Side-chain changes in an antibody Fv designed against a Mesorhizobium DUF3606 protein

The starting design was an antibody Fv of 232 residues, set against a largely helical surface of a DUF3606 domain-containing protein from Mesorhizobium. All structures and binding effects described here were predicted rather than measured, and experiments might show otherwise.

Target sequence: MRPAVGSHGRDIRKMTDEQEKPPAATDDVVRRLVNKTGITEAQARELVAFLGRNNWTSLLREARILNPKP

Starting design: VH: QVQLVQSGAEVKKPGASVKVSCKASGYTFLDSIMHWVRQAPGQGLEWMGRISDRFGTTKYAPRLQDRVTMTRDTSTSTVYMELSSLRSEDTAVYYCAREVNRGNINWYVWGQGTTVTVSS VL: DVVMTQSPLSLPVTLGQPASISCKSSQSLQEDDAPAWLNWFQQRPGQSPRRLIYKASNRDSGVPDRFSGSGSGTDFTLKISRVEAEDVGVYYCMQDFHLPFTFGQGTRLEIK

In silico complex, binder last:
């Protein structure tokens, strides 16, 4: 059995000045992007990290670049 | 603040290759996309392709995809565009342009341009 | 490839008068109700291009408010409410929605 260890990590992901939001909101945007465009969840998470979850028009454009409409 | 400084002018013979560099100065930063656009003398602008700084992935214009290669050296914040099998119609000014897309703003900063002359 | 057609290709204008440039795309530059992915660039003589307008109607940082963009779908317009001497140059529309990204032919604005 491992002892319980208090996690002490700095969260500096905000070097890119992204707004902080709950993880559930990010998961919803990722799911929406996957469902709308057919890209993978990994690709969608990378786009959200790059562009921010509140930038739907840019997320959609980049996803279409990755997976163009037929 | 952010400036893109490109390598100097090149004179090449048909069949050769050219490699143009584009260095971002003012900070090191992996949240951008670098585009390459060229302009033949007296003519309009042609998009050649792009490379993602963060992911290293590339997309090329189909007309050029067999001859163009874009690479990135993250340690020097420099992007390279190499065009092979040069022809006289490749004579142009080659620009790099940086797309920074944070939040809802998408904008471009352009390099000064690199003149490439292809002549016999 | 999406063809971007500008008109006019040559635009002589009297100082202080308005100017208008049309850009038409061969395919829609937007999906659903999202803004169109249409940009306007200015290239002054001897200089690199500079973006004026993005997403059809948004002025880039530092662009004077005499420049405005409008349009949707396939039809777009750049307007200059009062032309100044510094506005001389070539204006390009550009779509960044469909690969490969494409530019219009350019409109040369001159003071007459």
């Amino acid at each position: 059995m491992r002892p319980a260890v208090g996690s002490h990590g700095r969260d500096i992901r905000k070097m890119t000045d992204e707004q902080e939001k709950p993880p559930a909101a990010t998961d919803d945007v990722v799911r929406r992007l996957v469902n709308k465009t057919g890209i993978t969840e990994a690709q969608a998470r990378e786009l959200v990290a790059f562009l921010g979850r509140n930038n739907w028009t840019s997320l959609l454009r980049e996803a279409r670049i990755l997976n163009p409409k037929p | 603040q952010v400036q893109l400084v490109q390598s100097g002018a090149e004179v090449k013979k048909p069949g050769a290759s050219v490699k143009v560099s584009c260095k971002a100065s003012g900070y090191t930063f992996l949240d951008s996309i670098m585009h390459w656009v060229r302009q033949a003398p007296g003519q309009g602008l042609e998009w050649m392709g792009r490379i993602s700084d963060r992911f290293g992935t590339t997309k090329y214009a189909p007309r050029l995809q067999d001859r163009v290669t874009m690479t990135r050296d993250t340690s020097t914040s420099t992007v390279y565009m190499e065009l092979s099998s040069l022809r006289s119609e490749d004579t142009a000014v080659y620009y790099c342009a940086r797309e920074v897309n944070r939040g809802n703003i998408n904008w471009y900063v352009w390099g000064q341009g690199t003149t490439v002359t292809v002549s016999s | 490839d999406v063809v971007m057609t500008q008109s006019p290709l040559s635009l002589p204008v009297t100082l202080g008068q308005p100017a208008s440039i049309s850009c038409k795309s061969s395919q829609s530059l937007q999906e659903d109700d999202a803004p169109a992915w249409l940009n306007w660039f200015q290239q002054r003589p001897g200089q690199s291009p500079r973006r004026l307008i993005y997403k059809a109607s948004n002025r880039d940082s530092g662009v004077p408010d005499r420049f405005s963009g409008s349009g949707s779908g396939t039809d777009f317009t750049l307007k200059i409410s009062r032309v100044e001497a510094e506005d001389v140059g070539v204006y390009y529309c550009m779509q960044d929605f469909h690969l490969p990204f494409t530019f219009g032919q350019g409109t040369r604005l001159e003071i007459k």

Binder residues carry H: for the heavy chain or L: for the light chain, and target residues have no prefix. Numbering is sequential along each chain.

The heavy chain gathered H:Ile33, H:Arg54 and H:Phe55 around the target's Phe50, while L:Leu99 and L:Phe101 lay against Ile65, and L:Trp37 covered Thr57, Ser58 and Arg61. Salt bridges joined H:Arg50 to Glu62, and H:Glu99 and L:Asp96 to Arg61. In CDR-L1, L:Glu31 paired with Lys36, Arg64 and Lys69, and L:Asp32 with Lys36. Each variant was made from, and compared with, the best design up to that point, called the parent.

For the L:Phe101→Tyr variant, binding was expected to be on par with the parent's. The phenylalanine in CDR-L3 had rested on Ile65, whereas tyrosine, with its added hydroxyl, only grazed Ile65 and Arg61. The pose shifted, bringing H:Phe55 against Leu47 and parting L:Glu31 from Lys69, among other adjustments. Gains and losses may have cancelled, and the change was not kept.

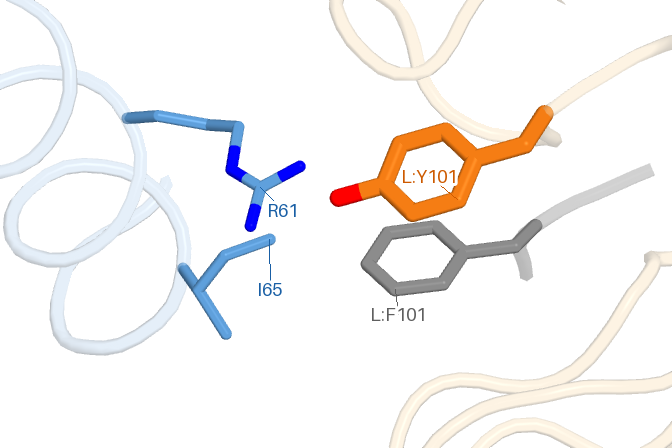
L:Phe101→Tyr beside Arg61 and Ile65, with the old side chain gray, the new one orange and target residues blue. Throughout, dashed lines are the polar contacts of just the one model drawn; a bond that most other predictions lack is treated as absent in the text.

H:Ile33→Asn gave no appreciable change in predicted binding. Isoleucine in CDR-H1 had leaned on Phe50, and the polar asparagine gave this up for a faint contact with Glu62. The isoleucine's packing therefore seemed to be worth little. The parent stood.

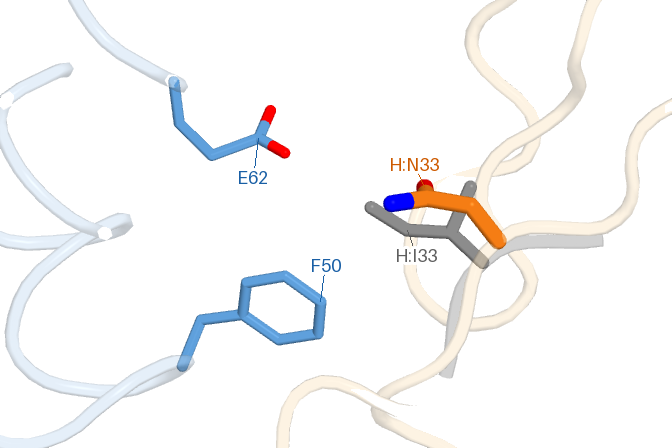
H:Ile33→Asn with the target's Phe50 and Glu62.

Judged against the parent, the H:Ser52→Ile variant had a firmer predicted hold on the target. Serine in CDR-H2 had made no lasting contact, but isoleucine reached Phe50. Covering an aromatic ring with a branched hydrocarbon shields both from water, which probably explained the gain. Elsewhere, H:Asn101 moved from Leu51 to Asn55 and Ser58. This variant became the parent.

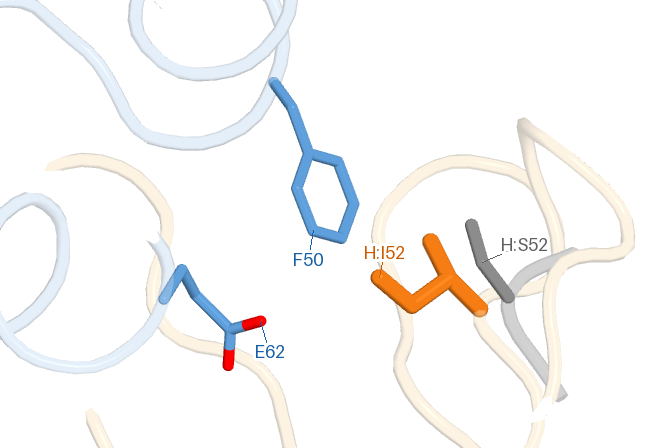
H:Ser52→Ile with the target's Phe50 and Glu62.

The variant with L:Pro35→Val and L:Phe97→Tyr was predicted to keep roughly the parent's affinity. Valine settled against Thr57, which proline had only brushed, while tyrosine exchanged the phenylalanine's packing against Arg61 for glancing contact with Arg61 and Arg64. A closer fit at one site may have offset a looser fit at the other. Neither change was carried forward.

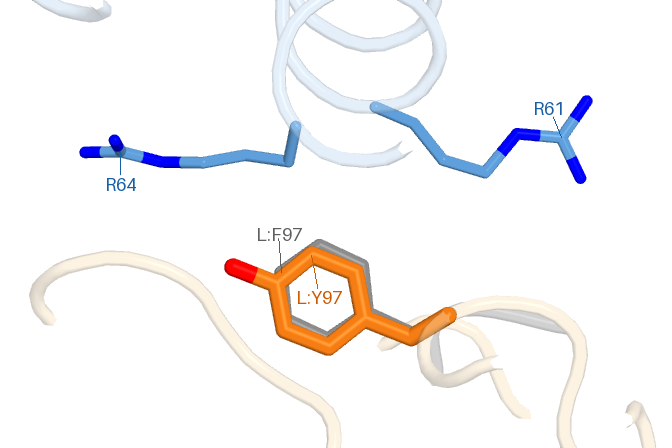
L:Phe97→Tyr with the target's Arg61 and Arg64.

For the variant combining H:Ile52→Asp and L:Asp32→Gln, binding was expected to be far weaker than the parent's. Aspartate lost the isoleucine's contact with Phe50, and neutral glutamine lost the salt bridge to Lys36. The pose shifted, also separating H:Phe55 from Phe50 and L:Glu31 from Lys36. A carboxylate is a poor partner for a nonpolar ring, and an amide cannot complete an ion pair, so either change could have been costly. Both were dropped.

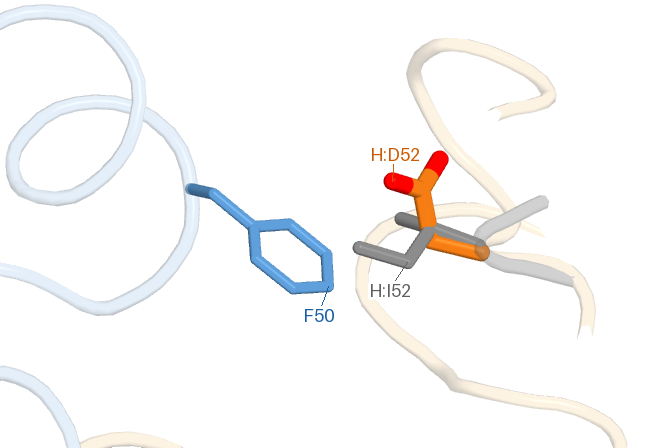
H:Ile52→Asp near Phe50, with the old binder laid onto the new pose.

H:Lys59→Trp left modelled binding about where it was. The lysine had lain against Ile65 in the starting design, and tryptophan merely skimmed that residue. The large indole apparently found little to cover, and lysine stayed.

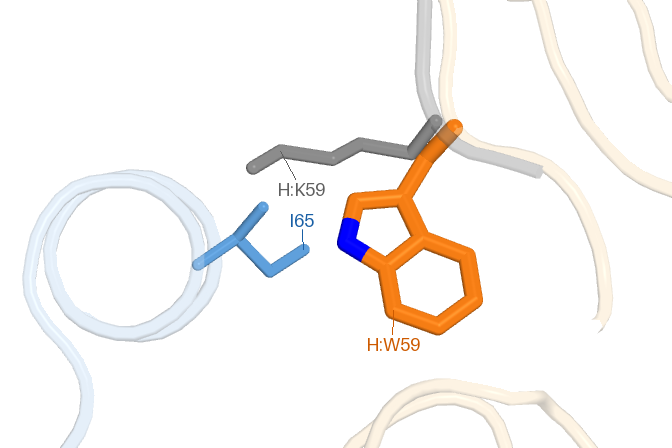
H:Lys59→Trp with the target's Ile65.

Compared with the parent, the variant carrying L:Glu31→Gln and L:Leu99→Lys had a much looser computed hold. Glutamine still touched Leu60 but gave up the glutamate's salt bridges to Lys36, Arg64 and Lys69. Lysine, in turn, did not maintain the leucine's contact with Ile65. Lost charge pairing and lost nonpolar packing were both plausible causes, and their shares could not be separated. The parent was retained.

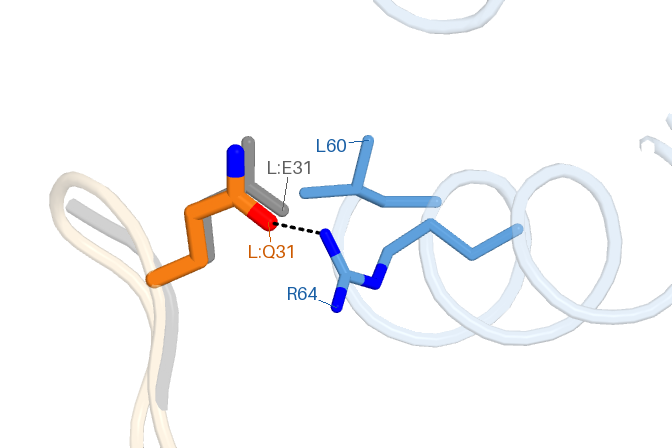
L:Glu31→Gln near Leu60 and Arg64, with the old binder laid onto the new pose.

The variant with H:Arg50→Tyr and L:Asp96→Lys was predicted to lose a great deal of affinity. In the parent, the arginine had paired with Glu62, and the aspartate had held Arg61 through a salt bridge and a backbone hydrogen bond. The variant could not be placed reliably on the target, so its contacts were unknown. Removing both ion pairs and presenting a positive charge to Arg61 probably spoiled the charge match. Neither change was kept.

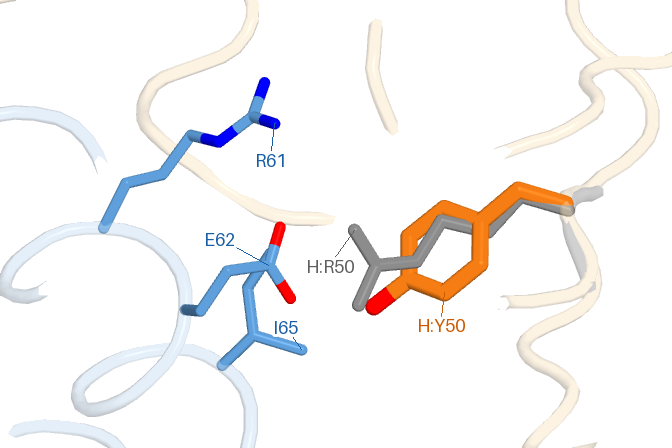
H:Arg50→Tyr near Arg61, Glu62 and Ile65, with the variant laid onto the earlier design's pose.

For H:Arg50→Glu alone, expected binding was far weaker than the parent's. Again no dependable pose emerged. The arginine had sat close to the like-charged Arg61, so an acid might have seemed a relief, but it would also have faced Glu62. The result suggested that pairing with Glu62 mattered more than repulsion from Arg61, and arginine remained.

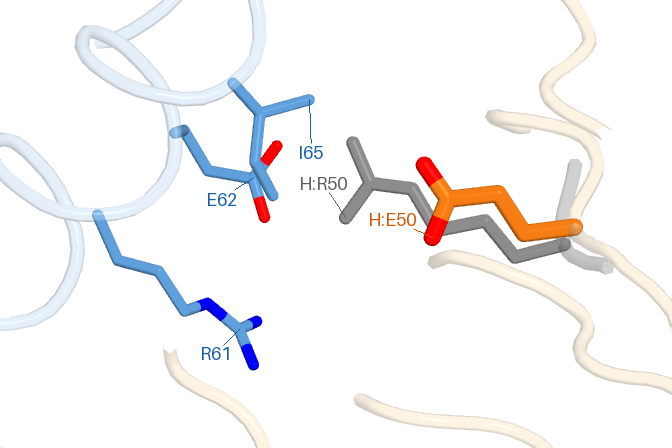
H:Arg50→Glu near Arg61, Glu62 and Ile65, with the variant laid onto the earlier design's pose.

H:Ser32→Phe together with H:Glu99→Ala made a worse binder in the prediction. Phenylalanine, like the serine before it, had only marginal contact with Phe50, while alanine removed the salt bridge from CDR-H3 to Arg61. The missing ion pair was a possible cause, although neither change was tested alone. Both were discarded.

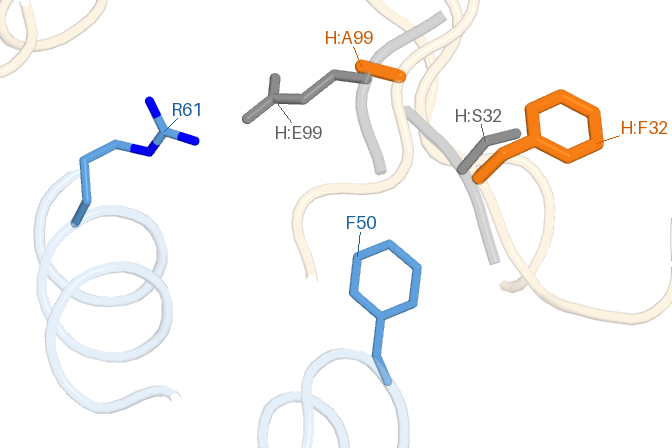
H:Ser32→Phe and H:Glu99→Ala with the target's Phe50 and Arg61.

Set against the parent, the H:Leu30→Val variant's predicted hold was neither firmer nor looser. Leucine had only just reached Phe50, and the shorter valine made no consistent contact. There was apparently little to lose at this edge of the interface, and the parent stood.

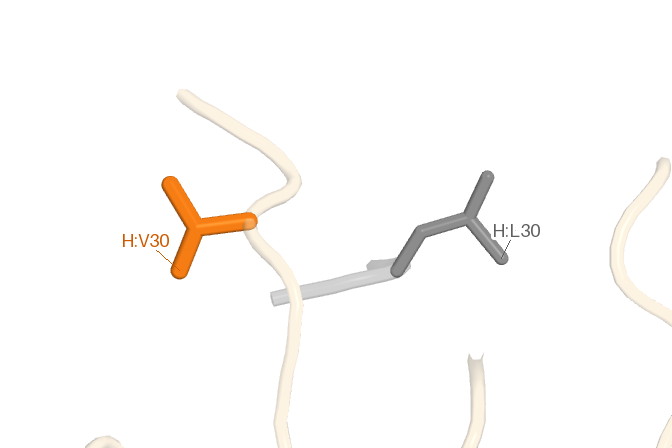
H:Leu30→Val, with the old binder laid onto the new pose and no target residue close enough to be drawn.

The H:Asn101→Ile variant was computed to retain about the same affinity as the parent. Asparagine in CDR-H3 had made a backbone hydrogen bond to Asn55 and touched Ser58, whereas isoleucine lay against Leu51. Polar contacts seemed to have been traded evenly for nonpolar packing, and the change was not adopted.

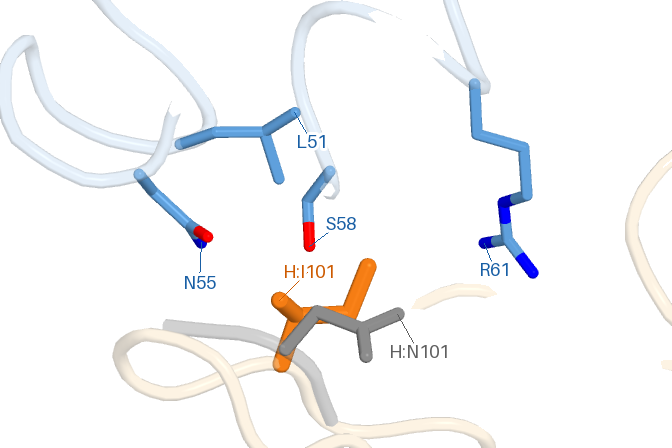
H:Asn101→Ile near Leu51, Asn55, Ser58 and Arg61, with the old binder laid onto the new pose.

For the L:Ala34→Leu variant, binding was expected to be stronger than the parent's. Alanine in CDR-L1 had scarcely reached Thr57, but leucine fitted against both Thr57 and Trp56. The longer side chain probably buried nonpolar surface that a methyl group had left open. This variant became the parent.

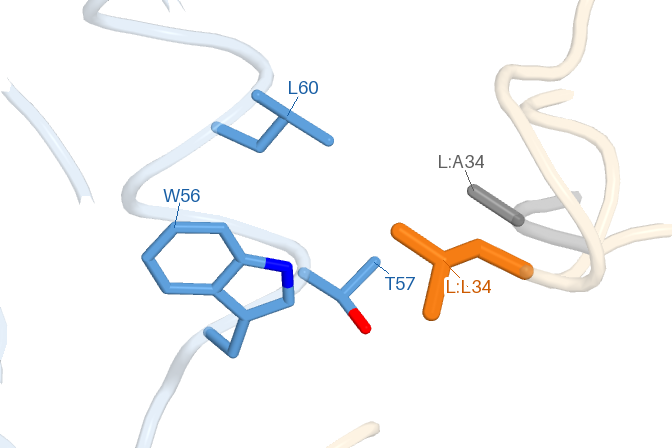
L:Ala34→Leu with the target's Trp56, Thr57 and Leu60.

H:Ile33→Phe with L:Phe101→Tyr gave a better predicted binder. Where isoleucine had met Phe50 alone, the new ring spread across Phe50, Leu51 and Glu62. Tyrosine replaced packing against Ile65 with light contact to Arg61, Glu62 and Ile65. Because the tyrosine had been neutral by itself, H:Phe33 was the likelier source of the gain, though that earlier test used a different parent. The salt bridges from H:Glu99 to Arg61 and from L:Glu31 to Lys36 disappeared, suggesting that neither was indispensable here. Both changes were carried forward.

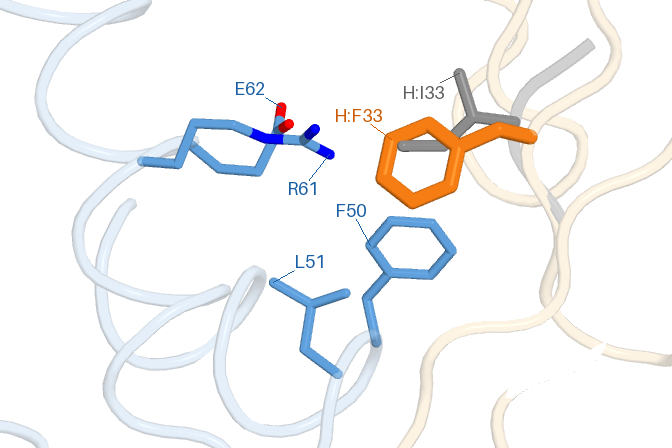
H:Ile33→Phe with the target's Phe50, Leu51, Arg61 and Glu62.

Relative to this parent, the L:Lys55→Tyr variant's modelled hold was essentially unchanged. Lysine in CDR-L2 had hovered at the edge of Asn55, Thr57 and Ser58. Tyrosine closed against Thr57, as did L:Pro35, but H:Asn101 lost a hydrogen bond to Ser58, which may have balanced the added packing. The change was not kept.

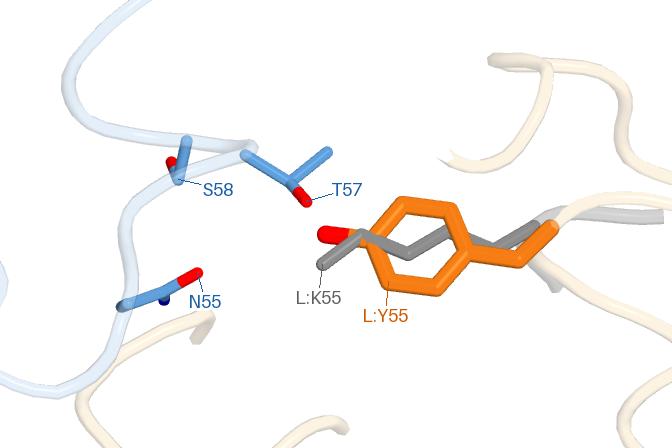
L:Lys55→Tyr with the target's Asn55, Thr57 and Ser58.

The best design overall thus carried H:Ile33→Phe, H:Ser52→Ile, L:Ala34→Leu and L:Phe101→Tyr. It was predicted to bind far better than the starting design, and its interface was modelled with confidence.

Final design: VH: QVQLVQSGAEVKKPGASVKVSCKASGYTFLDSFMHWVRQAPGQGLEWMGRIIDRFGTTKYAPRLQDRVTMTRDTSTSTVYMELSSLRSEDTAVYYCAREVNRGNINWYVWGQGTTVTVSS VL: DVVMTQSPLSLPVTLGQPASISCKSSQSLQEDDLPAWLNWFQQRPGQSPRRLIYKASNRDSGVPDRFSGSGSGTDFTLKISRVEAEDVGVYYCMQDFHLPYTFGQGTRLEIK

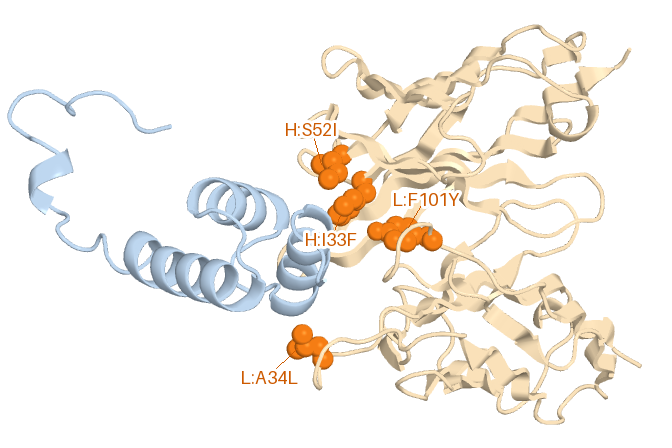
The whole final complex, with the target pale blue, the binder pale orange and the side chains that differ from the start as orange spheres.

The predictions favored nonpolar cover for the target's aromatic residues. Around Phe50 and Leu51, this meant an aromatic ring at H:33 and a branched aliphatic side chain at H:52, alongside H:Arg54, H:Phe55 and H:Arg102. At Trp56 and Thr57 it meant leucine at L:34, with L:Trp37 covering the adjoining surface. Bulk alone was not enough, since larger rings at H:59 and L:55 brought no predicted gain.

The predictions also favored matched charges: arginine at H:50 for Glu62, aspartate at L:96 for Arg61, and acids at L:31 and L:32 for Arg64 and Lys36. The clearest thing to avoid was an acid at H:50. On the less direct evidence of paired changes, it was also safer to keep those light-chain acids and H:Glu99, to leave H:32 small, and to avoid charge at H:52 and L:99, where nonpolar side chains met Phe50 and Ile65.